# Shaping a minibinder for a Stappia protein-tyrosine-phosphatase

The starting design is a 92-residue minibinder that rests its second helix against a protein-tyrosine-phosphatase from Stappia.

Target sequence: MTVNVLFLCDDNARLGPMAEAYLNADDGRSIRAFSAGLSPAPALAEGVARVLAAHGLVAEGLQPKSWQLFALPHAPVPDVVVGLSAAALAATRRVWPTHARLLDWCVGPHTTRLVGRDALRDAFHELRRRINLALEEGAFRPVALRQIA

Starting design: SERERFLALFERMGEALRRAAEGSEAAAETLKPFVNVNLRFFLDNPDNPPADRELVRRAIQEYERARREGISAGALGEAVDRLVREFKRANS

Structure prediction before any mutation:
């Protein structure tokens, strides 16, 4: 059973793509990660691809996209929705299924000013730390299996 | 119905591509998230009807060919329109 995880951010140019790339890197977890924004930028922010490459990840297939793609018929239905910005989860709260786990990480209010490679790298390390912790705590497990651990 | 809504998405995709072709934009890039998220997820779901999954598979193939070969937005829009017509015939 594959778990769909949606990372929500504002512009989907920085935090969401990095989280999506990191969580998808291990195919053995039966997790599919996606990311989306409230107001998607036209492209990934400068430096994101370089930060990902420095950690053995690829930016191919990543791009800013609207949360509304996930409201379309036959779209991936999130099992877990992770808010990476202060407003992202609140603005879309009523869209997601009742059974979806909503996590408010709020990584981003001070990171909306992420400028330059160092700031993006620091944000990536924080996302990685939080994702690893969530994996250890079973936050990304199927609903039926979350209560076993 | 969900099938009618899914068909409408294909039709909107074709219209967007035709408009982008008139403006000389990189229409393939505007469709990339729709292909990579919505179409691939549909294709990978075994509960979806096999005939519909086959139409989606072909749409993805046409998109990837167009992106690889640099085919114009207009040509990609025509390929999508063709698939929409096939979908309508299969479900009439």
């Amino acid at each position: 059973m594959t778990v769909n995880v949606l990372f929500l951010c504002d512009d989907n140019a920085r935090l969401g793509p990095m989280a999506e790339a990191y969580l998808n890197a291990d195919d053995g977890r039966s997790i599919r990660a996606f990311s989306a924004g409230l107001s998607p930028a036209p492209a990934l922010a400068e430096g994101v691809a370089r930060v990902l490459a420095a950690h053995g990840l690829v930016a191919e297939g990543l791009q800013p996209k609207s949360w509304q793609l996930f409201a379309l018929p036959h779209a991936p239905v999130p099992d877990v929705v992770v808010g990476l910005s202060a407003a992202a989860l609140a603005a879309t709260r009523r869209v997601w299924p009742t059974h979806a786990r909503l996590l408010d990480w709020c990584v981003g209010p001070h990171t909306t000013r992420l400028v330059g490679r160092d700031a993006l790298r620091d944000a990536f390390h924080e996302l990685r730390r939080r994702i690893n912790l969530a994996l250890e705590e079973g936050a990304f497990r199927p609903v039926a299996l979350r209560q076993i651990a | 119905s969900e099938r009618e809504r899914f068909l409408a998405l294909f039709e909107r995709m074709g219209e967007a591509l035709r408009r982008a072709a008139e403006g000389s934009e990189a229409a393939a890039e505007t469709l990339k998230p729709f292909v990579n998220v919505n179409l691939r997820f549909f294709l990978d779901n075994p509960d979806n009807p096999p005939a519909d999954r086959e139409l989606v598979r072909r749409a993805i193939q046409e998109y990837e060919r167009a992106r690889r070969e640099g085919i114009s937005a207009g040509a990609l829009g025509e390929a999508v329109d063709r698939l929409v017509r096939e979908f309508k015939r299969a479900n009439s």

Along that helix, Lys32 and Pro33 meet a target loop at Gln63, while Val37 and Phe41 lie against a surface that includes target Pro76. Asn38 hydrogen-bonds to the target's backbone, and binder Phe34 and Phe42 touch target Leu72 and His74, respectively. All structures and binding effects here, however plausible, are computed rather than measured.

Each step is compared with the working design, the best one up to that point.

## Step 1: K32I

What happens when isoleucine replaces Lys32 in the binder's second helix?

Result: K32I is a far poorer predicted binder. Lysine lies against target Gln63, whereas the variant cannot be placed reliably on the target. A short, branched hydrocarbon may be ill-suited to this polar neighbour.

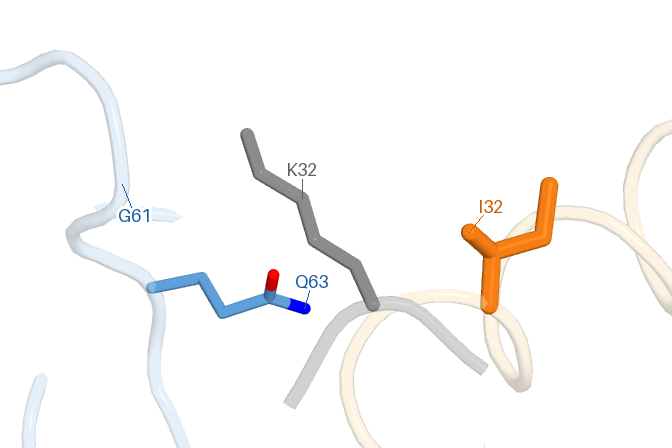
K32I laid onto the earlier design's pose, with the old side chain gray, the new one orange, and target Gly61 and Gln63 blue. Dashes in these pictures mark polar contacts in a single prediction; the text counts only contacts that most of the models share.

## Step 2: N38V

Can valine stand in for binder Asn38?

Result: Predicted affinity is much lower with N38V. Asparagine hydrogen-bonds to the backbone of target Leu69. Valine's side chain cannot, which may explain why no dependable binding arrangement emerges.

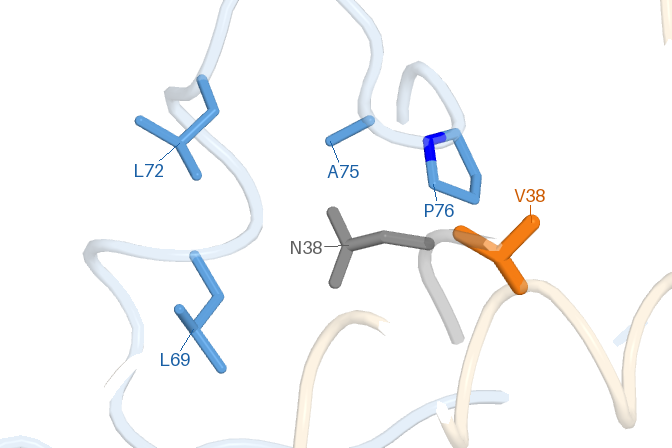
N38V beside target Leu69, Leu72, Ala75 and Pro76.

## Step 3: V37I

Does an extra carbon at binder Val37 matter?

Result: V37I leaves predicted affinity about the same. Both side chains nestle against target Phe34, Lys65, Phe70 and Pro76, so this largely hydrophobic patch seems to accept either. The working design keeps valine.

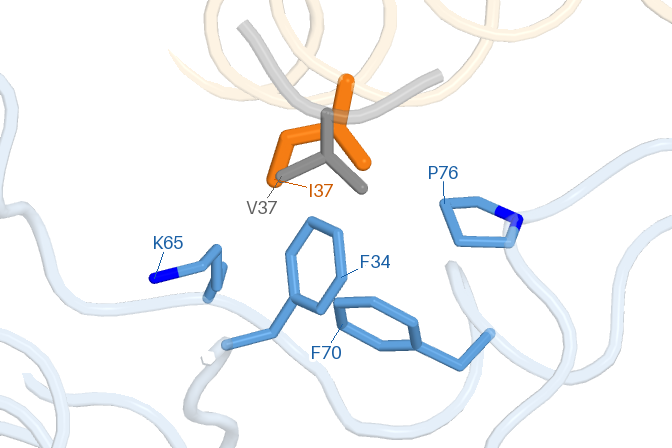
V37I among target Phe34, Lys65, Phe70 and Pro76.

## Step 4: F34Y

What does adding a hydroxyl to the binder's own Phe34 do?

Result: F34Y is predicted to bind much more weakly. Phenylalanine rests on target Leu72, but the tyrosine variant's placement is uncertain. Burying a hydroxyl beside leucine could cost it contact with water without supplying a new partner.

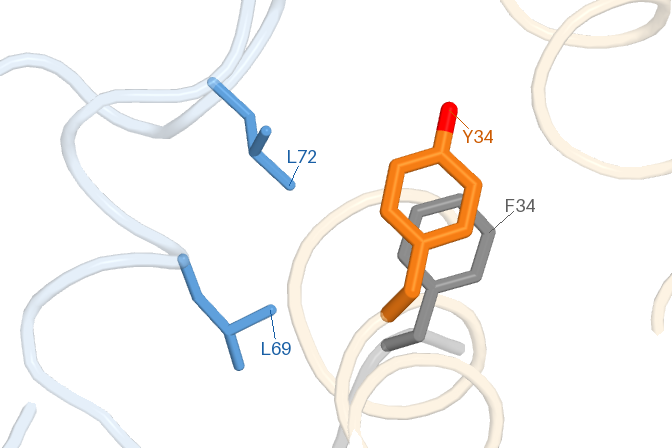
Binder mutation F34Y with target Leu69 and Leu72.

## Step 5: V37M

How does methionine fare in place of binder Val37?

Result: V37M makes a far poorer predicted binder. Valine's fit against target Phe34, Lys65, Phe70 and Pro76 gives way to a poorly defined complex. Since isoleucine is tolerated, the likely problem is methionine's longer, more flexible shape.

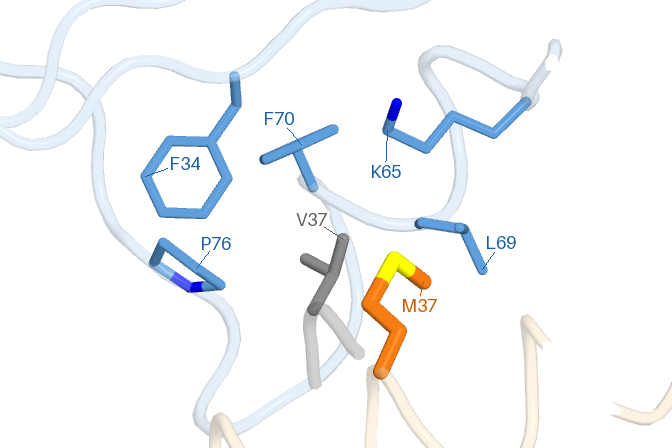
V37M overlaid on the earlier pose, near target Phe34, Lys65, Phe70 and Pro76.

## Step 6: K32L

What about leucine at binder position 32?

Result: With K32L, predicted affinity is far lower. The variant has no trustworthy pose to show what replaces lysine's contact with target Gln63. Leucine and isoleucine fare alike, suggesting that lysine's reach or charge matters.

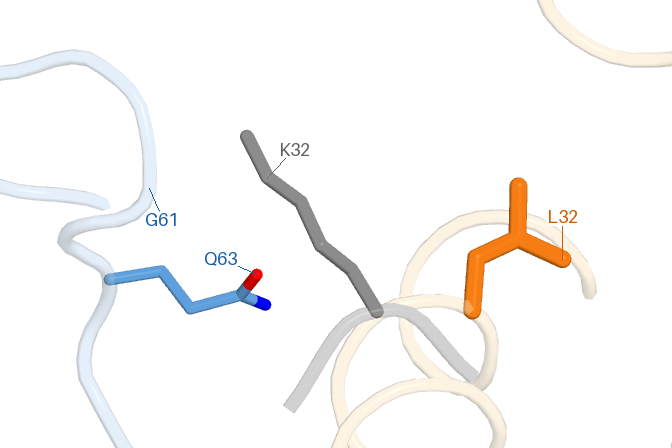
K32L superimposed on the earlier pose, beside target Gly61 and Gln63.

## Step 7: F41K

What follows from exchanging binder Phe41 for lysine?

Result: The F41K variant is predicted to bind far more weakly. The ring lies against target Arg32, Ala75 and Pro76, and without it the binder's position is unclear. Lysine probably sacrifices a broad packing surface while bringing a like charge near Arg32.

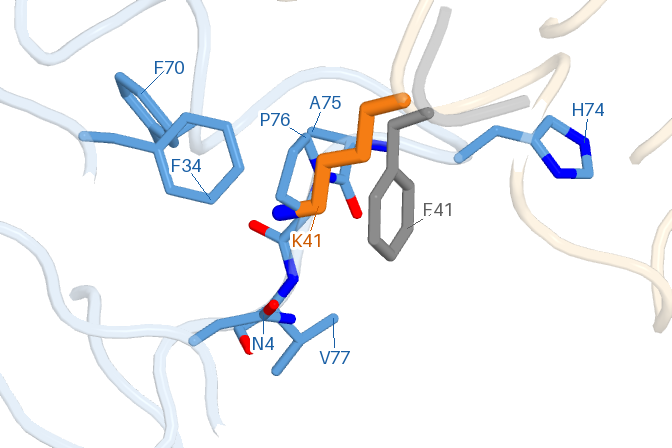
F41K laid onto the earlier pose, with target residues including Asn4, Ala75 and Pro76.

## Step 8: N38T

Can another polar residue, threonine, serve at binder position 38?

Result: N38T is a much poorer predicted binder. No convincing pose remains to support the hydrogen bond to the target's Leu69 backbone. Threonine can form such bonds, but may lack asparagine's reach and geometry.

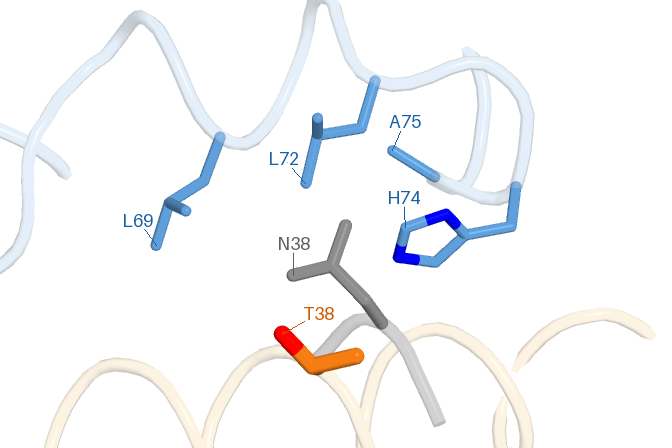
N38T near target Leu69, Leu72, His74 and Ala75.

## Step 9: R5F

In the binder's first helix, how does phenylalanine compare with Arg5?

Result: Predicted affinity is lower for R5F. Arginine only grazes target Pro73, and the variant is not placed with confidence. So slight a contact does not explain the loss.

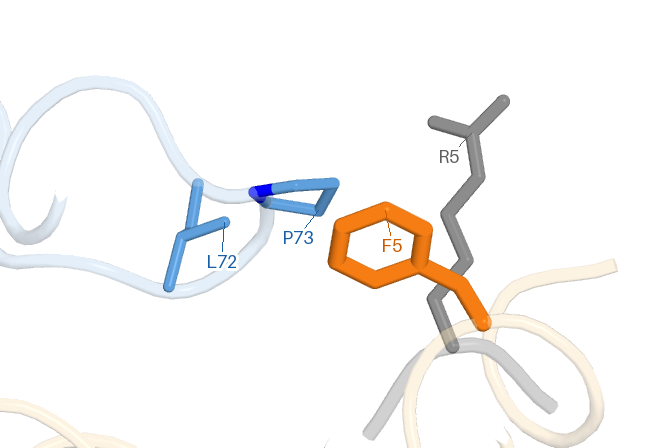
R5F beside target Leu72 and Pro73.

## Step 10: F6Y

What if the neighbouring binder residue, Phe6, becomes tyrosine?

Result: F6Y is predicted to bind more weakly. Phenylalanine just brushes target His74, while the variant's docking is uncertain. The contacts leave the cause open.

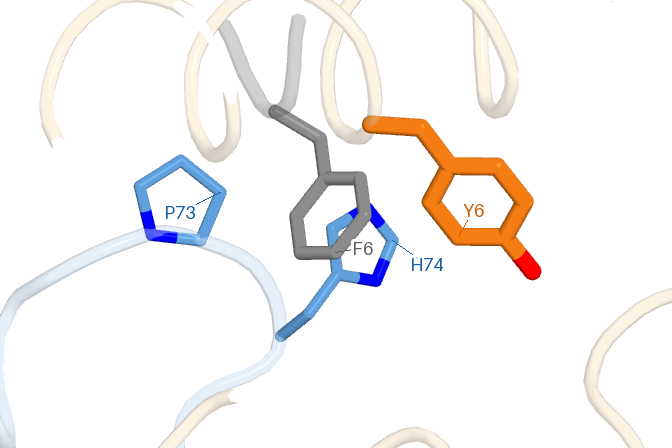
F6Y with target Pro73 and His74.

## Step 11: F6H

Does histidine's smaller ring suit binder position 6?

Result: F6H is a poorer predicted binder. Phenylalanine's faint contact with target His74 again gives way to an unreliable pose. Both replacements are more polar, so Phe6 might support the binder's own hydrophobic packing.

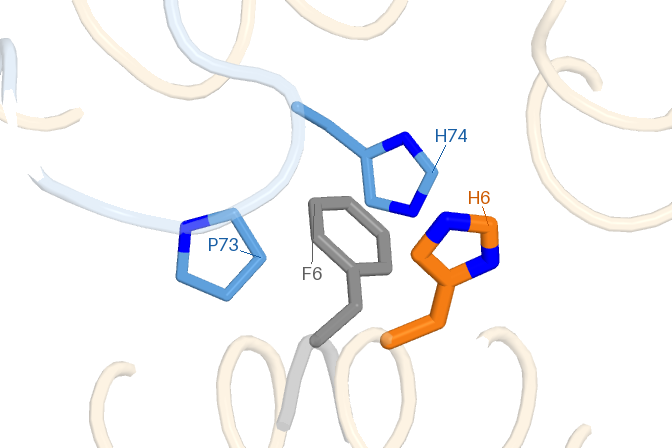
F6H overlaid on the earlier pose, near target Pro73 and His74.

## Step 12: F41Y

How does tyrosine fare in place of binder Phe41?

Result: F41Y is predicted to bind more tightly. The ring still lies against target Arg32, Ala75 and Pro76, and the residue now hydrogen-bonds to Asn4 on a target strand. Here the added hydroxyl appears to find a partner without disturbing the packing. Tyr41 enters the working design.

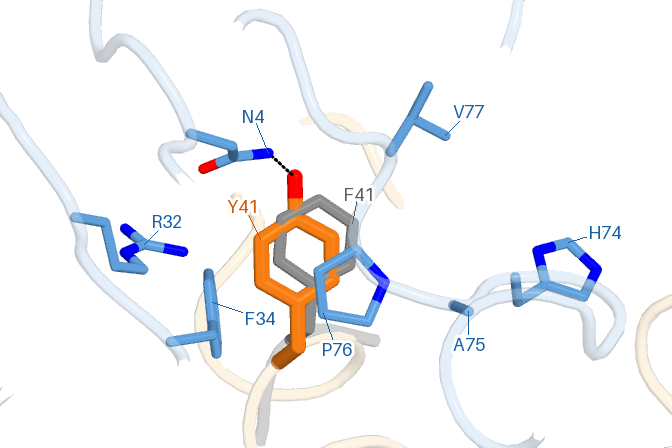
F41Y with target residues including Asn4, Arg32, Ala75 and Pro76.

## Step 13: P33A

What does alanine do in place of Pro33 in the binder's second helix?

Result: P33A has lower predicted affinity. In the working design, proline fits against target Gln63, Lys65 and Leu69, which alanine scarcely reaches. Binder Asn36 gains a hydrogen bond to Gln63, apparently too little to offset the lost packing. Proline stays.

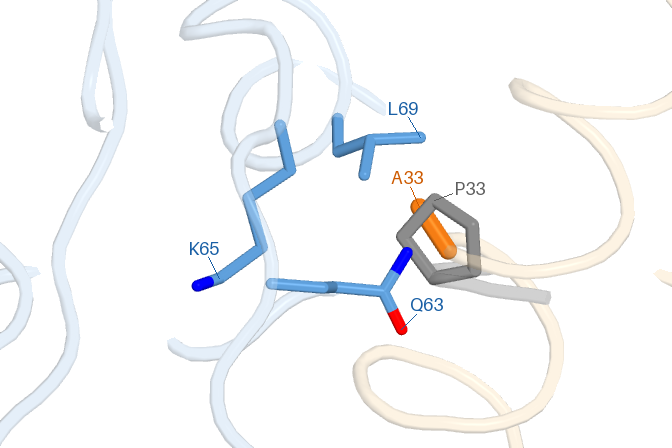
P33A beside target Gln63, Lys65 and Leu69.

## Step 14: N38Y

How does a large aromatic residue behave at binder position 38?

Result: N38Y is predicted to bind much more weakly. Asparagine's bond to the backbone of target Leu69 is removed, and no clear binding mode results. Tyrosine is probably too long and bulky to reproduce that interaction.

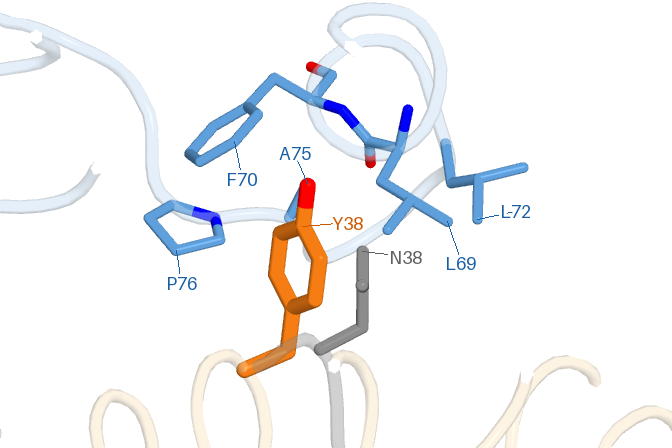
N38Y among target Leu69, Phe70, Leu72, Ala75 and Pro76.

## Step 15: E29R

What comes of reversing the charge at Glu29 in the binder's second helix?

Result: Predicted affinity is higher with E29R. Glutamate makes no consistent contact with the target, whereas arginine leans on Pro42 in a target loop. Its longer side chain plausibly extends the interface, though charge may also contribute. Arg29 joins Tyr41 in the working design.

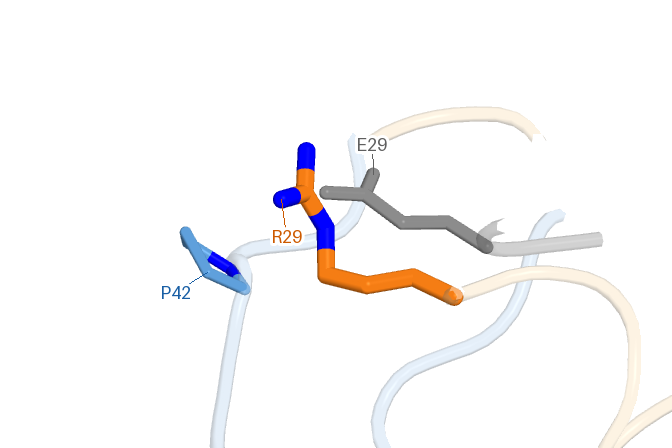
E29R with target Pro42.

## Step 16: R12F

What happens when Arg12, in the binder's first helix, becomes phenylalanine?

Result: R12F is a better predicted binder. Arginine touches target Leu72, while the ring covers both Leu69 and Leu72, likely a better match for these hydrophobic side chains. Binder Arg5 also gains packing and a hydrogen bond with target His74, which may account for part of the benefit. The mutation is kept.

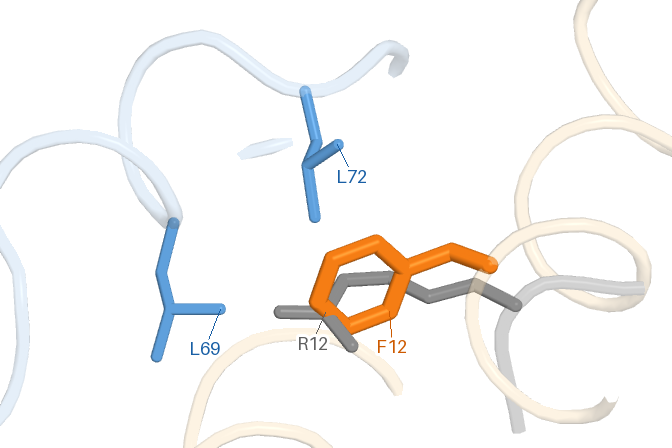
R12F beside target Leu69 and Leu72.

## The resulting design

The best design overall carries F41Y, E29R and R12F. It is a far better predicted binder than the start, and its interface is modelled with confidence.

Final sequence: SERERFLALFEFMGEALRRAAEGSEAAARTLKPFVNVNLRYFLDNPDNPPADRELVRRAIQEYERARREGISAGALGEAVDRLVREFKRANS

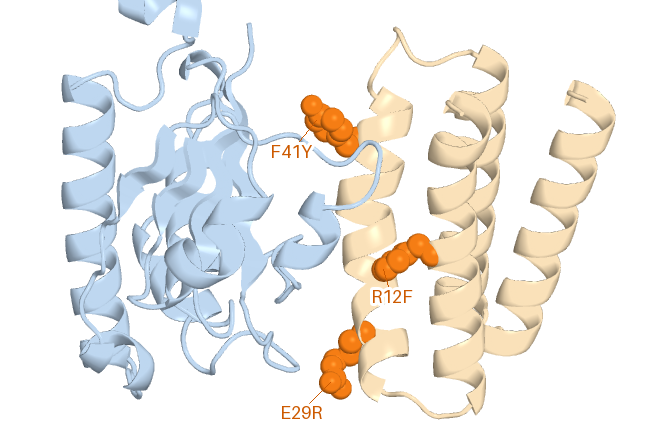
The whole final complex, with the target pale blue, the binder pale orange and side chains that differ from the start as orange spheres.

## What this target wants from a binder

The predictions favor a closely fitted second helix at the heart of the interface. Binder position 38 prefers asparagine, which reaches the backbone of target Leu69. Position 37 takes a compact, branched hydrophobic residue, valine or isoleucine. At 41, tyrosine combines aromatic packing with a hydrogen bond to target Asn4. Binder Pro33 and Phe34 supply further packing, as does Phe42, which is not varied here.

Around this core, the predictions favor phenylalanine at binder position 12, against target Leu69 and Leu72, and arginine at 29, against target Pro42. They also favor keeping binder Arg5, which meets target His74, along with Phe6 and Lys32, although neither of these is among the main final contacts.

The predictions argue against valine, threonine or tyrosine at binder position 38, methionine at 37, lysine at 41, alanine at 33, branched hydrocarbons at 32 and phenylalanine at 5. They also disfavor more polar rings at 6 and 34: in this series, adding a hydroxyl to a ring raises predicted affinity only where the model shows a hydrogen-bond partner.